Scientist: The target is a BON domain-containing protein from Sinorhizobium, possibly just one domain of it: MILVTHDPSRQNCQGSDSASLIASVRCAIASEVPFDVTNLSYRVLGDSIVIEGNVVKRSDAELIHRIAEDIAGQGRVIMRVGGINH

The starting binder is a nanobody, numbered sequentially along its chain: EVQLVESGGGLVQAGGSLRLSCAASGRTSSIYAMGWFRQAPGKERTFVARIFWKAGITYYADSVKGRFTISRDNAKNTVYLQMNSLKPEDTAIYYCAARGYGYGYSPLDYWGQGTQVTVSS

Computed backbone of the complex, before any changes:
């Protein structure tokens, strides 16, 4: 087990403005899901977050979407993911 | 399966404090967030606070910011809600909730049975 007690790339997991919102969503997704999400990108479009990239399964995209909505708000997440297998 | 058991509710005078606990058991490795909701008589259940399990990020309803603090103890699979400066409007059944995922990583929600908090004036 590798214990990471200090990780500057994850220290901005909390915020309410656009840059802090992206950091919180990215950090929560990267920390909490049990699959690789390093190919996802995040940007703000109006009052929404757009998440782009590839996932293996539809359920992976559903989990990402749920976590992002828990931070950004209901209806404020746009998923633009490809590579989904049935 | 995840089971959630709340404790710490009770009767308290306005201005007082209570600390709620919620212990998770079962398939707890699949939990990514835990939190609290509350339901006053005749009202819809409303969000109070949430903490992401690994990231440690916290969110609060506006009505409780500055008065309530959510925290976690990962070794005990337990979240806490420290409620300070309680008001009669905080009277409700408080439900622990967990957000997790199934074996196929589909999102799943879990709920406790609730614990009553009553704030007298």
């Amino acid at each position: 087990m590798i214990l990471v007690t200090h990780d500057p790339s994850r220290q901005n997991c909390q915020g309410s403005d656009s840059a802090s919102l992206i950091a919180s969503v990215r950090c929560a997704i990267a920390s909490e899901v049990p699959f690789d999400v390093t190919n996802l990108s995040y940007r703000v479009l109006g009052d929404s977050i757009v998440i782009e990239g590839n996932v293996v399964k539809r359920s992976d995209a559903e989990l990402i979407h749920r976590i992002a909505e828990d931070i950004a708000g209901q209806g404020r997440v746009i998923m633009r993911v490809g590579g989904i297998n049935h | 399966e995840v089971q959630l058991v709340e404790s710490g509710g009770g009767l308290v005078q306005a201005g007082g404090s209570l600390r709620l606990s919620c212990a998770a058991s079962g398939r707890t490795s699949s939990i990514y967030a835990m939190g609290w909701f509350r339901q006053a008589p005749g009202k819809e259940r409303t969000f109070v606070a949430r903490i992401f399990w690994k990231a440690g990020i916290t969110y609060y309803a506006d009505s409780v910011k500055g008065r309530f603090t959510i925290s976690r103890d990962n070794a005990k699979n337990t979240v806490y809600l420290q409620m300070n400066s309680l008001k009669p409007e905080d009277t409700a059944i408080y439900y622990c909730a967990a957000r997790g995922y199934g074996y196929g990583y589909s999102p799943l929600d879990y709920w406790g049975q609730g614990t009553q908090v009553t704030v007298s004036s």

Where does it sit?

Colleague: Against a mostly helical face of the target, including hydrophobic Leu63, Ile67 and Ile71 and charged Glu32, Arg66 and Asp70, with Pro34 and Phe35 in a neighboring loop. All structures and binding effects here are computed, not measured, and may be mistaken.

Scientist: The first variant changes the nanobody's CDR3: glycine 100 to tyrosine and serine 106 to arginine. Gly100 has no steady contact, and Ser106 grazes target Ser59 and Glu62. Beneficial, detrimental or neutral?

Colleague: Strongly detrimental, by prediction. No reliable binding arrangement emerges. Two much larger side chains may crowd the loop.

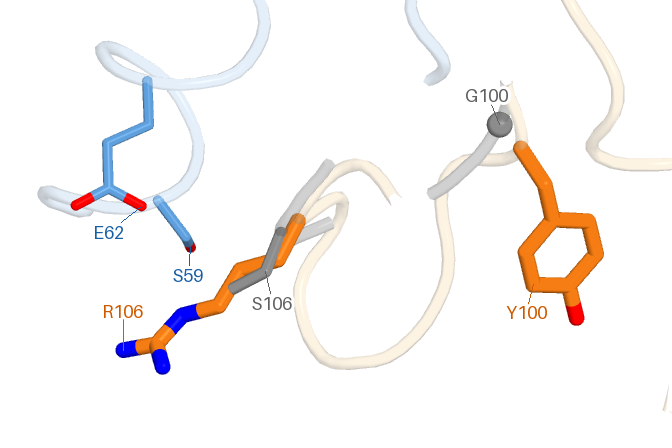
Serine 106 to arginine and glycine 100 to tyrosine, overlaid on the earlier pose near target Ser59 and Glu62, with old side chains gray, new ones orange and target residues blue. Throughout, dashed lines are the polar contacts of just the one model drawn; some don't hold up in repeat predictions, and the text doesn't count them.

Scientist: Would phenylalanine 52 to tyrosine, with serine 106 to threonine, compromise the hold? Phe52, in CDR2, rests against target Ala28, Glu32, Ile67 and Ile71, while Ser106 lies at the margin.

Colleague: Yes, the predicted hold weakens greatly. Tyr52 hydrogen-bonds to target Asp70 but loses Ala28 and Ile67, and Thr106 brushes only target Ser59. The hydroxyl may draw the ring off its hydrophobic seat, though threonine could contribute.

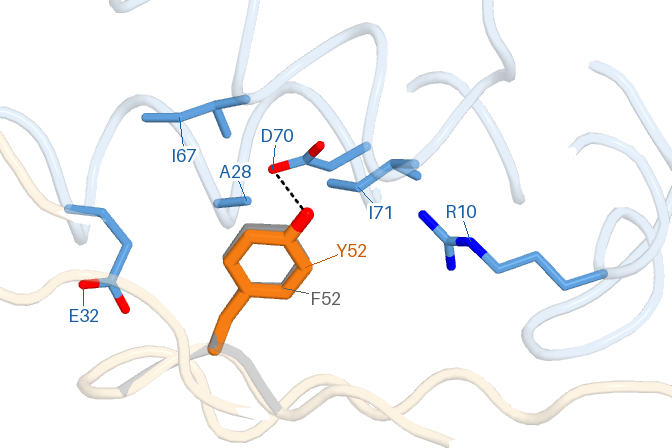
Phenylalanine 52 to tyrosine, superimposed near target Ala28, Ile67 and Asp70.

Scientist: How would you describe serine 29 to phenylalanine with isoleucine 57 to glutamine? Ser29, in CDR1, has no regular partner; Ile57, in CDR2, touches target Cys13 and Ser24.

Colleague: Positive for binding, most likely, and this becomes the working design. Gln57 keeps both contacts and adds hydrogen bonds to their backbone, while Phe29 stays out of contact. The amide is the plausible source of the gain, but it isn't tested alone.

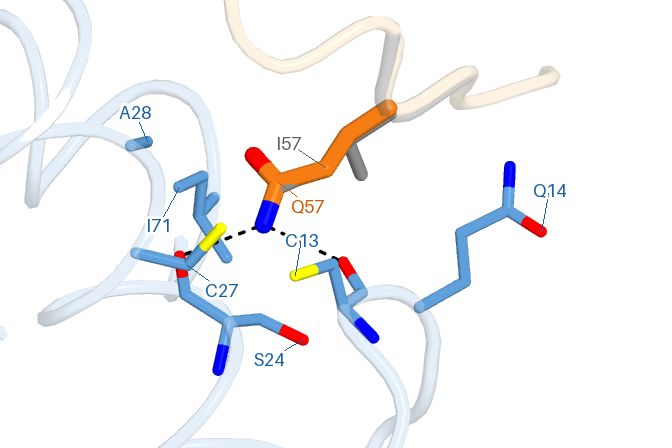
Isoleucine 57 to glutamine, near target Cys13 and Ser24.

Scientist: What label fits glutamine 57 to lysine with tyrosine 105 to arginine? Gln57 makes those backbone bonds, and Tyr105, in CDR3, lies against target Pro34 and Phe35.

Colleague: Heavily detrimental in the prediction, with no dependable placement. Lysine lacks the amide, and arginine puts charge where a ring meets nonpolar surface. Either could be responsible.

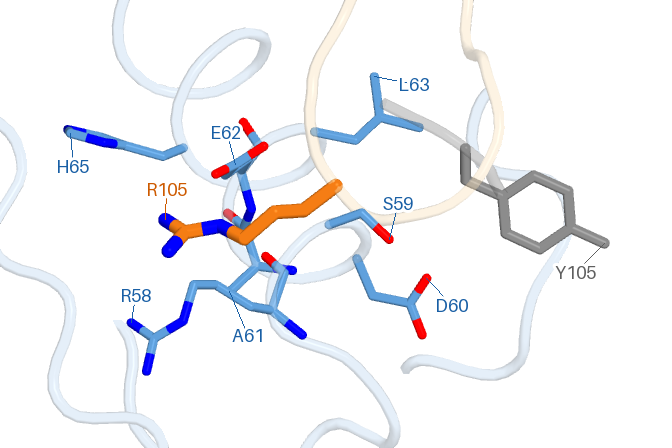
Tyrosine 105 to arginine, overlaid on the earlier pose near target Arg58, Ser59 and Asp60.

Scientist: Do alanine 55 to aspartate and threonine 58 to histidine, both in CDR2, threaten the hold? Ala55's backbone bonds to target Glu32; Thr58 makes no lasting contact.

Colleague: Yes, a much weaker hold is expected, and the model cannot settle on a complex. Aspartate may repel target Glu32, though histidine's part is unknown.

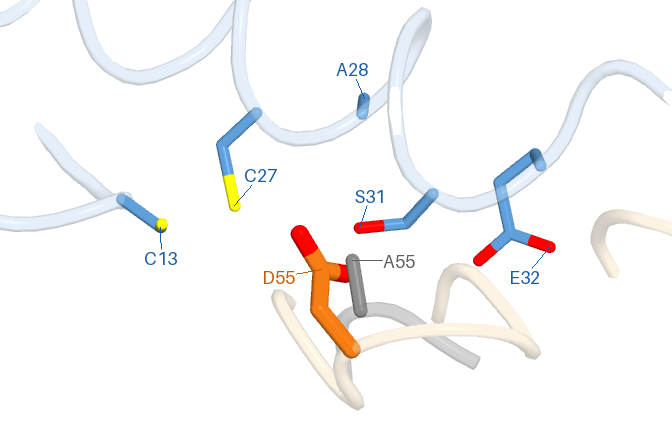
Alanine 55 to aspartate, overlaid on the earlier pose near target Ser31 and Glu32.

Scientist: What is the impact of phenylalanine 52 to leucine, tyrosine 101 to serine and tyrosine 105 to proline? Phe52 bridges the target's helices, Tyr101 in CDR3 touches target Pro34 and Leu63, and Tyr105 covers target Pro34 and Phe35.

Colleague: Very negative, the model suggests. The binder shifts: Leu52 keeps only target Ala28, Ser101 only target Leu63, and Pro105 nothing steady. Binder Arg50 loses its salt bridge to target Asp70, which bonds to binder Tyr32 instead. Removing three rings probably sacrifices too much packing.

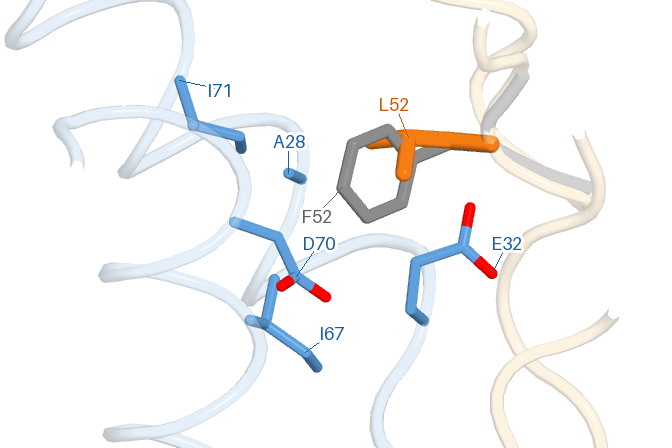
Phenylalanine 52 to leucine, near target Ala28, Ile67 and Ile71.

Scientist: How would you classify arginine 99 to serine with aspartate 109 to glycine, both in CDR3? Arg99 forms a salt bridge with target Asp70 but sits near positively charged target Arg66, which pairs with Asp109.

Colleague: Severely detrimental, as modelled. The binder moves, Ser99 and binder Tyr32 hydrogen-bond to target Asp70, and Gly109 has no stable contact. Relieving the repulsion apparently cannot repay both lost salt bridges.

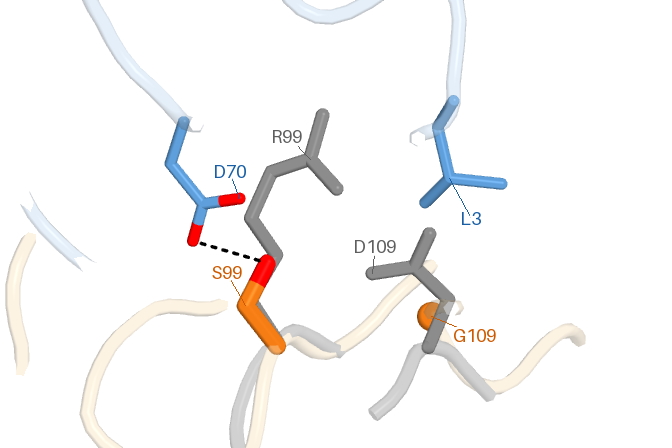
Arginine 99 to serine and aspartate 109 to glycine, superimposed with target Leu3 and Asp70.

Scientist: Would the grip suffer from phenylalanine 52 to glycine, arginine 99 to tyrosine and serine 106 to asparagine? Phe52 supplies packing, Arg99 pairs with target Asp70, and Ser106 skims target Ser59 and Glu62.

Colleague: Yes, badly, according to the prediction. No convincing complex forms, plausibly because a central ring and a charge pair disappear together.

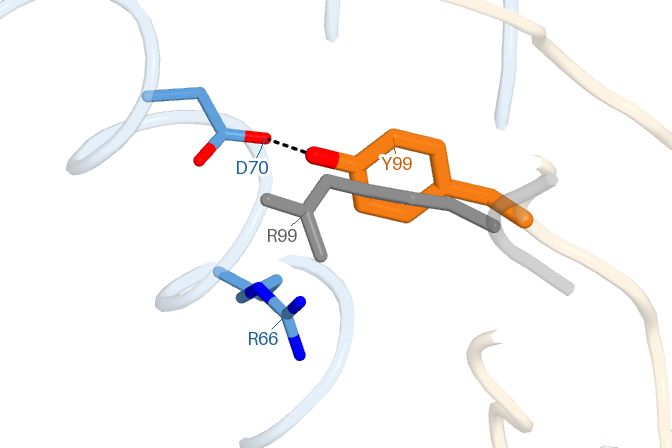
Arginine 99 to tyrosine, near target Arg66 and Asp70.

Scientist: And the effect of tyrosine 32 to arginine with arginine 50 to glycine? Tyr32, in CDR1, contacts target Glu32, Leu63 and Ile67. Arg50, in CDR2, engages target Asp70 through a salt bridge and a bond to its backbone.

Colleague: Most likely very negative for binding, with the placement left uncertain. Arginine probably suits those hydrophobic neighbors poorly, and glycine cannot pair with an acid.

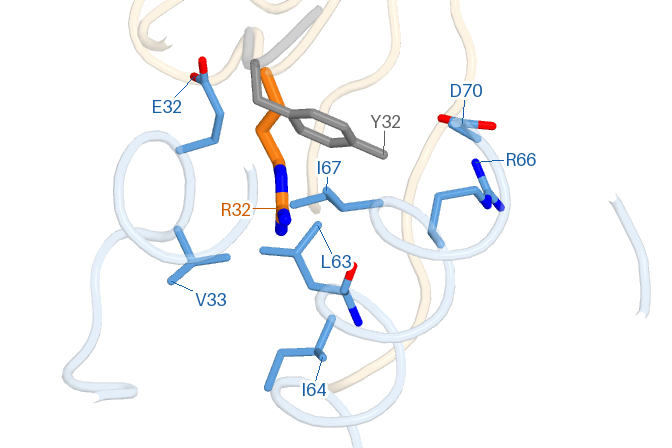
Tyrosine 32 to arginine, overlaid on the earlier pose near target Glu32, Leu63 and Ile67.

Scientist: Choose a label for tryptophan 53 to isoleucine, in CDR2, with glycine 104 to aspartate, in CDR3. Both bond through their backbones, Trp53 to target Glu32 and Gly104 to target Lys57 and Ser59.

Colleague: Beneficial, by prediction, so both join the working design. Those bonds persist, although binder Arg50 loses its bond to target Asp70's backbone. The contacts don't explain the gain. Aspartate might complement target Lys57, but no salt bridge appears.

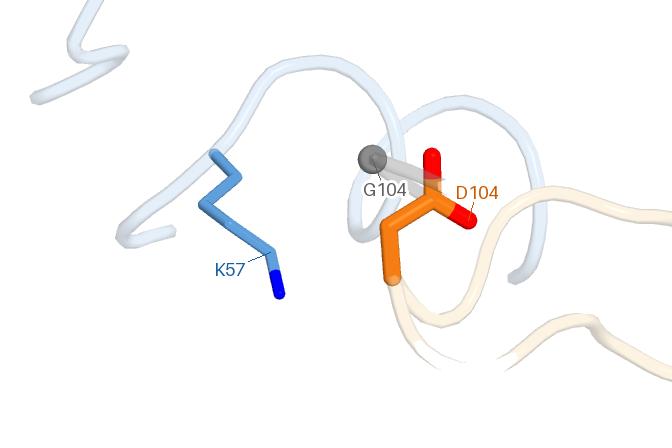
Glycine 104 to aspartate, near target Lys57.

Scientist: Would tyrosine 59 to phenylalanine, glycine 100 to serine and tyrosine 105 to phenylalanine loosen the hold? Tyr59, in CDR2, meets target Ile71, Gly100 now brushes target Leu63, and Tyr105 covers target Pro34 and Phe35.

Colleague: Unlikely; the hold is predicted to tighten, and the working design takes all three. Both rings keep their partners, Ser100 has no steady contact, and binder Arg99 loses its packing but retains its salt bridge. These nonpolar patches may prefer rings without hydroxyls, though no mutation is isolated.

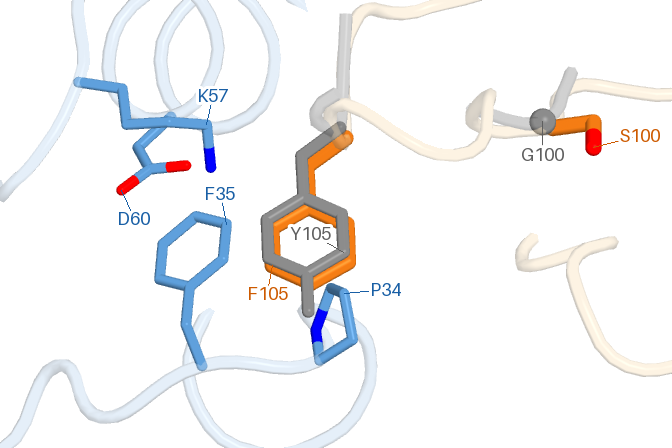
Tyrosine 105 to phenylalanine and glycine 100 to serine, near target Pro34 and Phe35.

Scientist: What about tyrosine 32 to aspartate with tyrosine 101 to phenylalanine? Both tyrosines touch target Leu63; Tyr32 also reaches target Glu32 and Ile67, and Tyr101 target Pro34.

Colleague: Sharply negative in the model, which finds no trustworthy fit. A short acid beside target Glu32 and hydrophobic residues seems the likelier cause, but Phe101 isn't cleared.

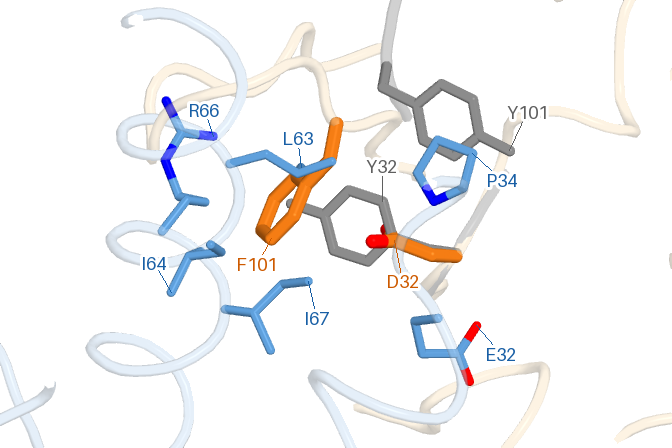
Tyrosine 32 to aspartate and tyrosine 101 to phenylalanine, overlaid on the earlier pose near target Glu32, Pro34 and Leu63.

Scientist: Which label goes to tyrosine 32 to asparagine with alanine 55 to glutamine? Tyr32 has that same packing, and Ala55 its backbone bond to target Glu32.

Colleague: Predicted to be highly detrimental, without a credible pose. Neither replacement is charged, so lost ring packing or extra bulk at binder position 55 may be enough.

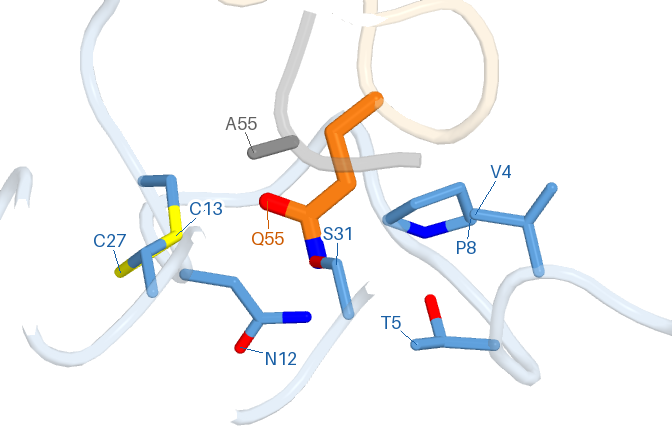
Alanine 55 to glutamine, near target Cys13, Cys27 and Ser31.

Scientist: Is the hold at risk from lysine 54 to arginine with phenylalanine 59 to arginine? Lys54, in CDR2, lies along target Ser31 and Glu32, bonding to the latter through its backbone. Phe59 touches target Ile71.

Colleague: Yes, the computed hold is far weaker. The binder shifts, with Arg54 touching target Leu21 and pairing with target Asp17, and Arg59 pairing with target Asp70. These new salt bridges seemingly cannot replace the original contacts.

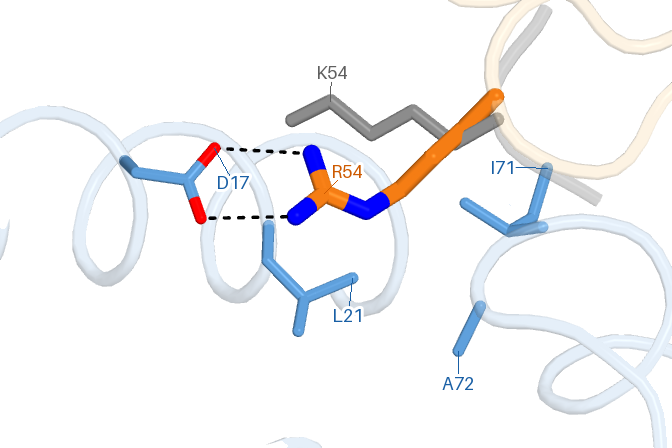
Lysine 54 to arginine, superimposed near target Asp17 and Leu21.

Scientist: How would you describe phenylalanine 59 to tyrosine with tyrosine 101 to leucine? Phe59 rests on target Ile71, and Tyr101 on target Pro34 and Leu63.

Colleague: Most likely a large negative for binding. Both keep their partners, and binder Arg50 and Arg99 regain contacts, but binder Phe52 loses target Ala28 and binder Gln57 stops packing against target Ser24. Earlier working designs carry Tyr59, so suspicion falls on leucine filling the ring's space poorly. The contacts only partly explain the drop.

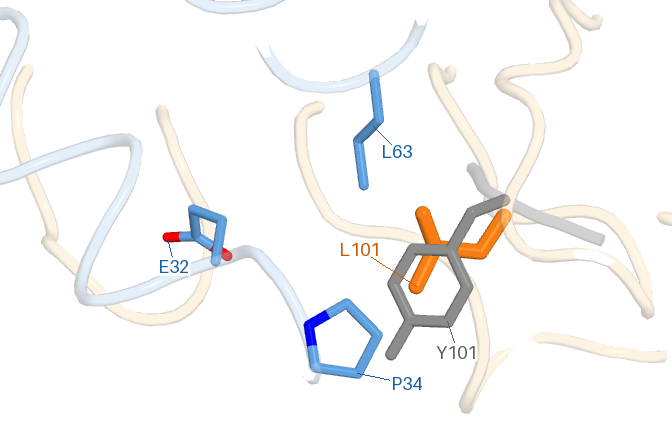
Tyrosine 101 to leucine, near target Glu32, Pro34 and Leu63.

Scientist: Your label for lysine 54 to leucine, alanine 55 to methionine and arginine 99 to glutamine? Lys54 and Ala55 bond to target Glu32 through their backbones, and Arg99 pairs with target Asp70.

Colleague: Strongly detrimental, the prediction says, with no well-defined complex. Bulk at binder position 55 may disturb the CDR2 turn, while two positive charges vanish near target acids.

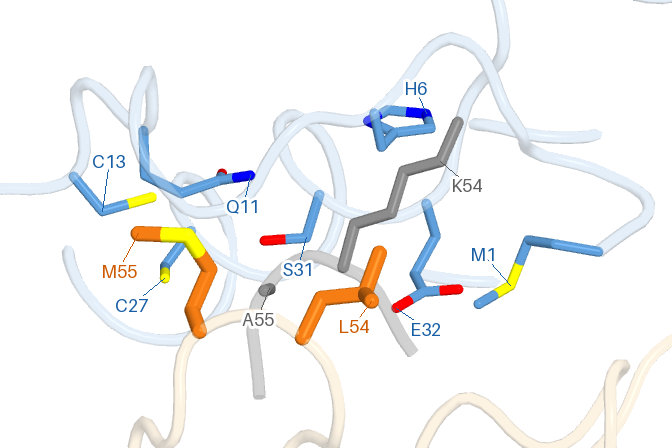
Alanine 55 to methionine and lysine 54 to leucine, near target Cys27, Ser31 and Glu32.

Scientist: Would arginine 50 to glycine, glycine 56 to arginine and phenylalanine 59 to lysine compromise the hold? In CDR2, Arg50 pairs with target Asp70, Gly56 has no consistent partner, and Phe59 meets target Ile71.

Colleague: Yes, a steep loss is predicted, and the binder's position is unresolved. A salt bridge and a ring are removed, and the turn may need glycine's flexibility.

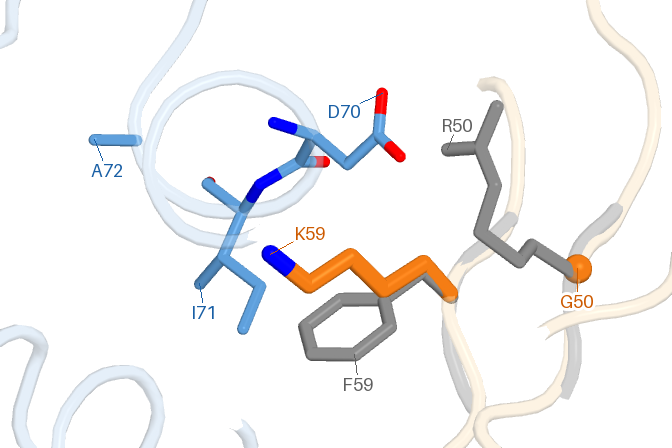
Phenylalanine 59 to lysine and arginine 50 to glycine, overlaid on the earlier pose near target Asp70 and Ile71.

Scientist: Which design comes out best overall?

Colleague: The working design, carrying Phe29, Ile53, Gln57, Phe59, Ser100, Asp104 and Phe105. It has a confidently modelled interface and is predicted to bind far better than the start: EVQLVESGGGLVQAGGSLRLSCAASGRTFSIYAMGWFRQAPGKERTFVARIFIKAGQTFYADSVKGRFTISRDNAKNTVYLQMNSLKPEDTAIYYCAARSYGYDFSPLDYWGQGTQVTVSS

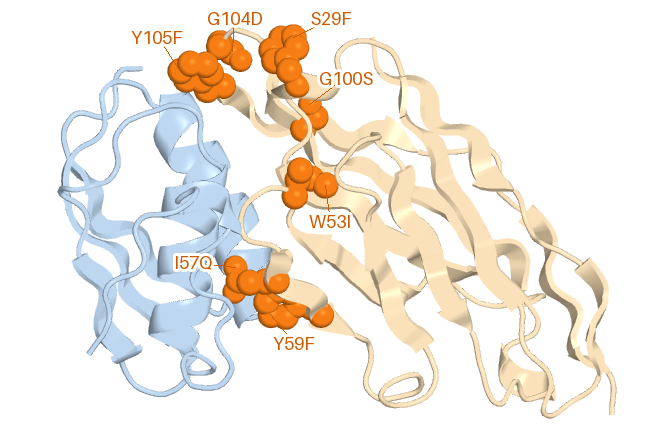
The final complex, with the target pale blue, the binder pale orange and side chains that differ from the start as orange spheres.

Scientist: So what does this target want from a binder?

Colleague: The predictions favor aromatic rings over its hydrophobic patches: binder Tyr32 and Phe52 around target Ile67, Phe59 on target Ile71, Tyr101 on target Pro34 and Leu63, and Phe105 on target Pro34 and Phe35. They favor complementary charges too, with binder Arg50 and Arg99 facing target Asp70, and binder Asp109 facing target Arg66.

Binder positions 53 to 55 should keep their backbone bonds to target Glu32, with lysine at 54 and small alanine at 55. Binder Gln57 suits the backbone of target Ser24, and binder Asp104 keeps a backbone bond to target Ser59.

The predictions argue against shrinking those rings or replacing them with charges, adding a hydroxyl at binder position 52, removing the salt bridges, and enlarging binder positions 55 or 106. Every variant combines mutations, so each single-position preference remains an inference.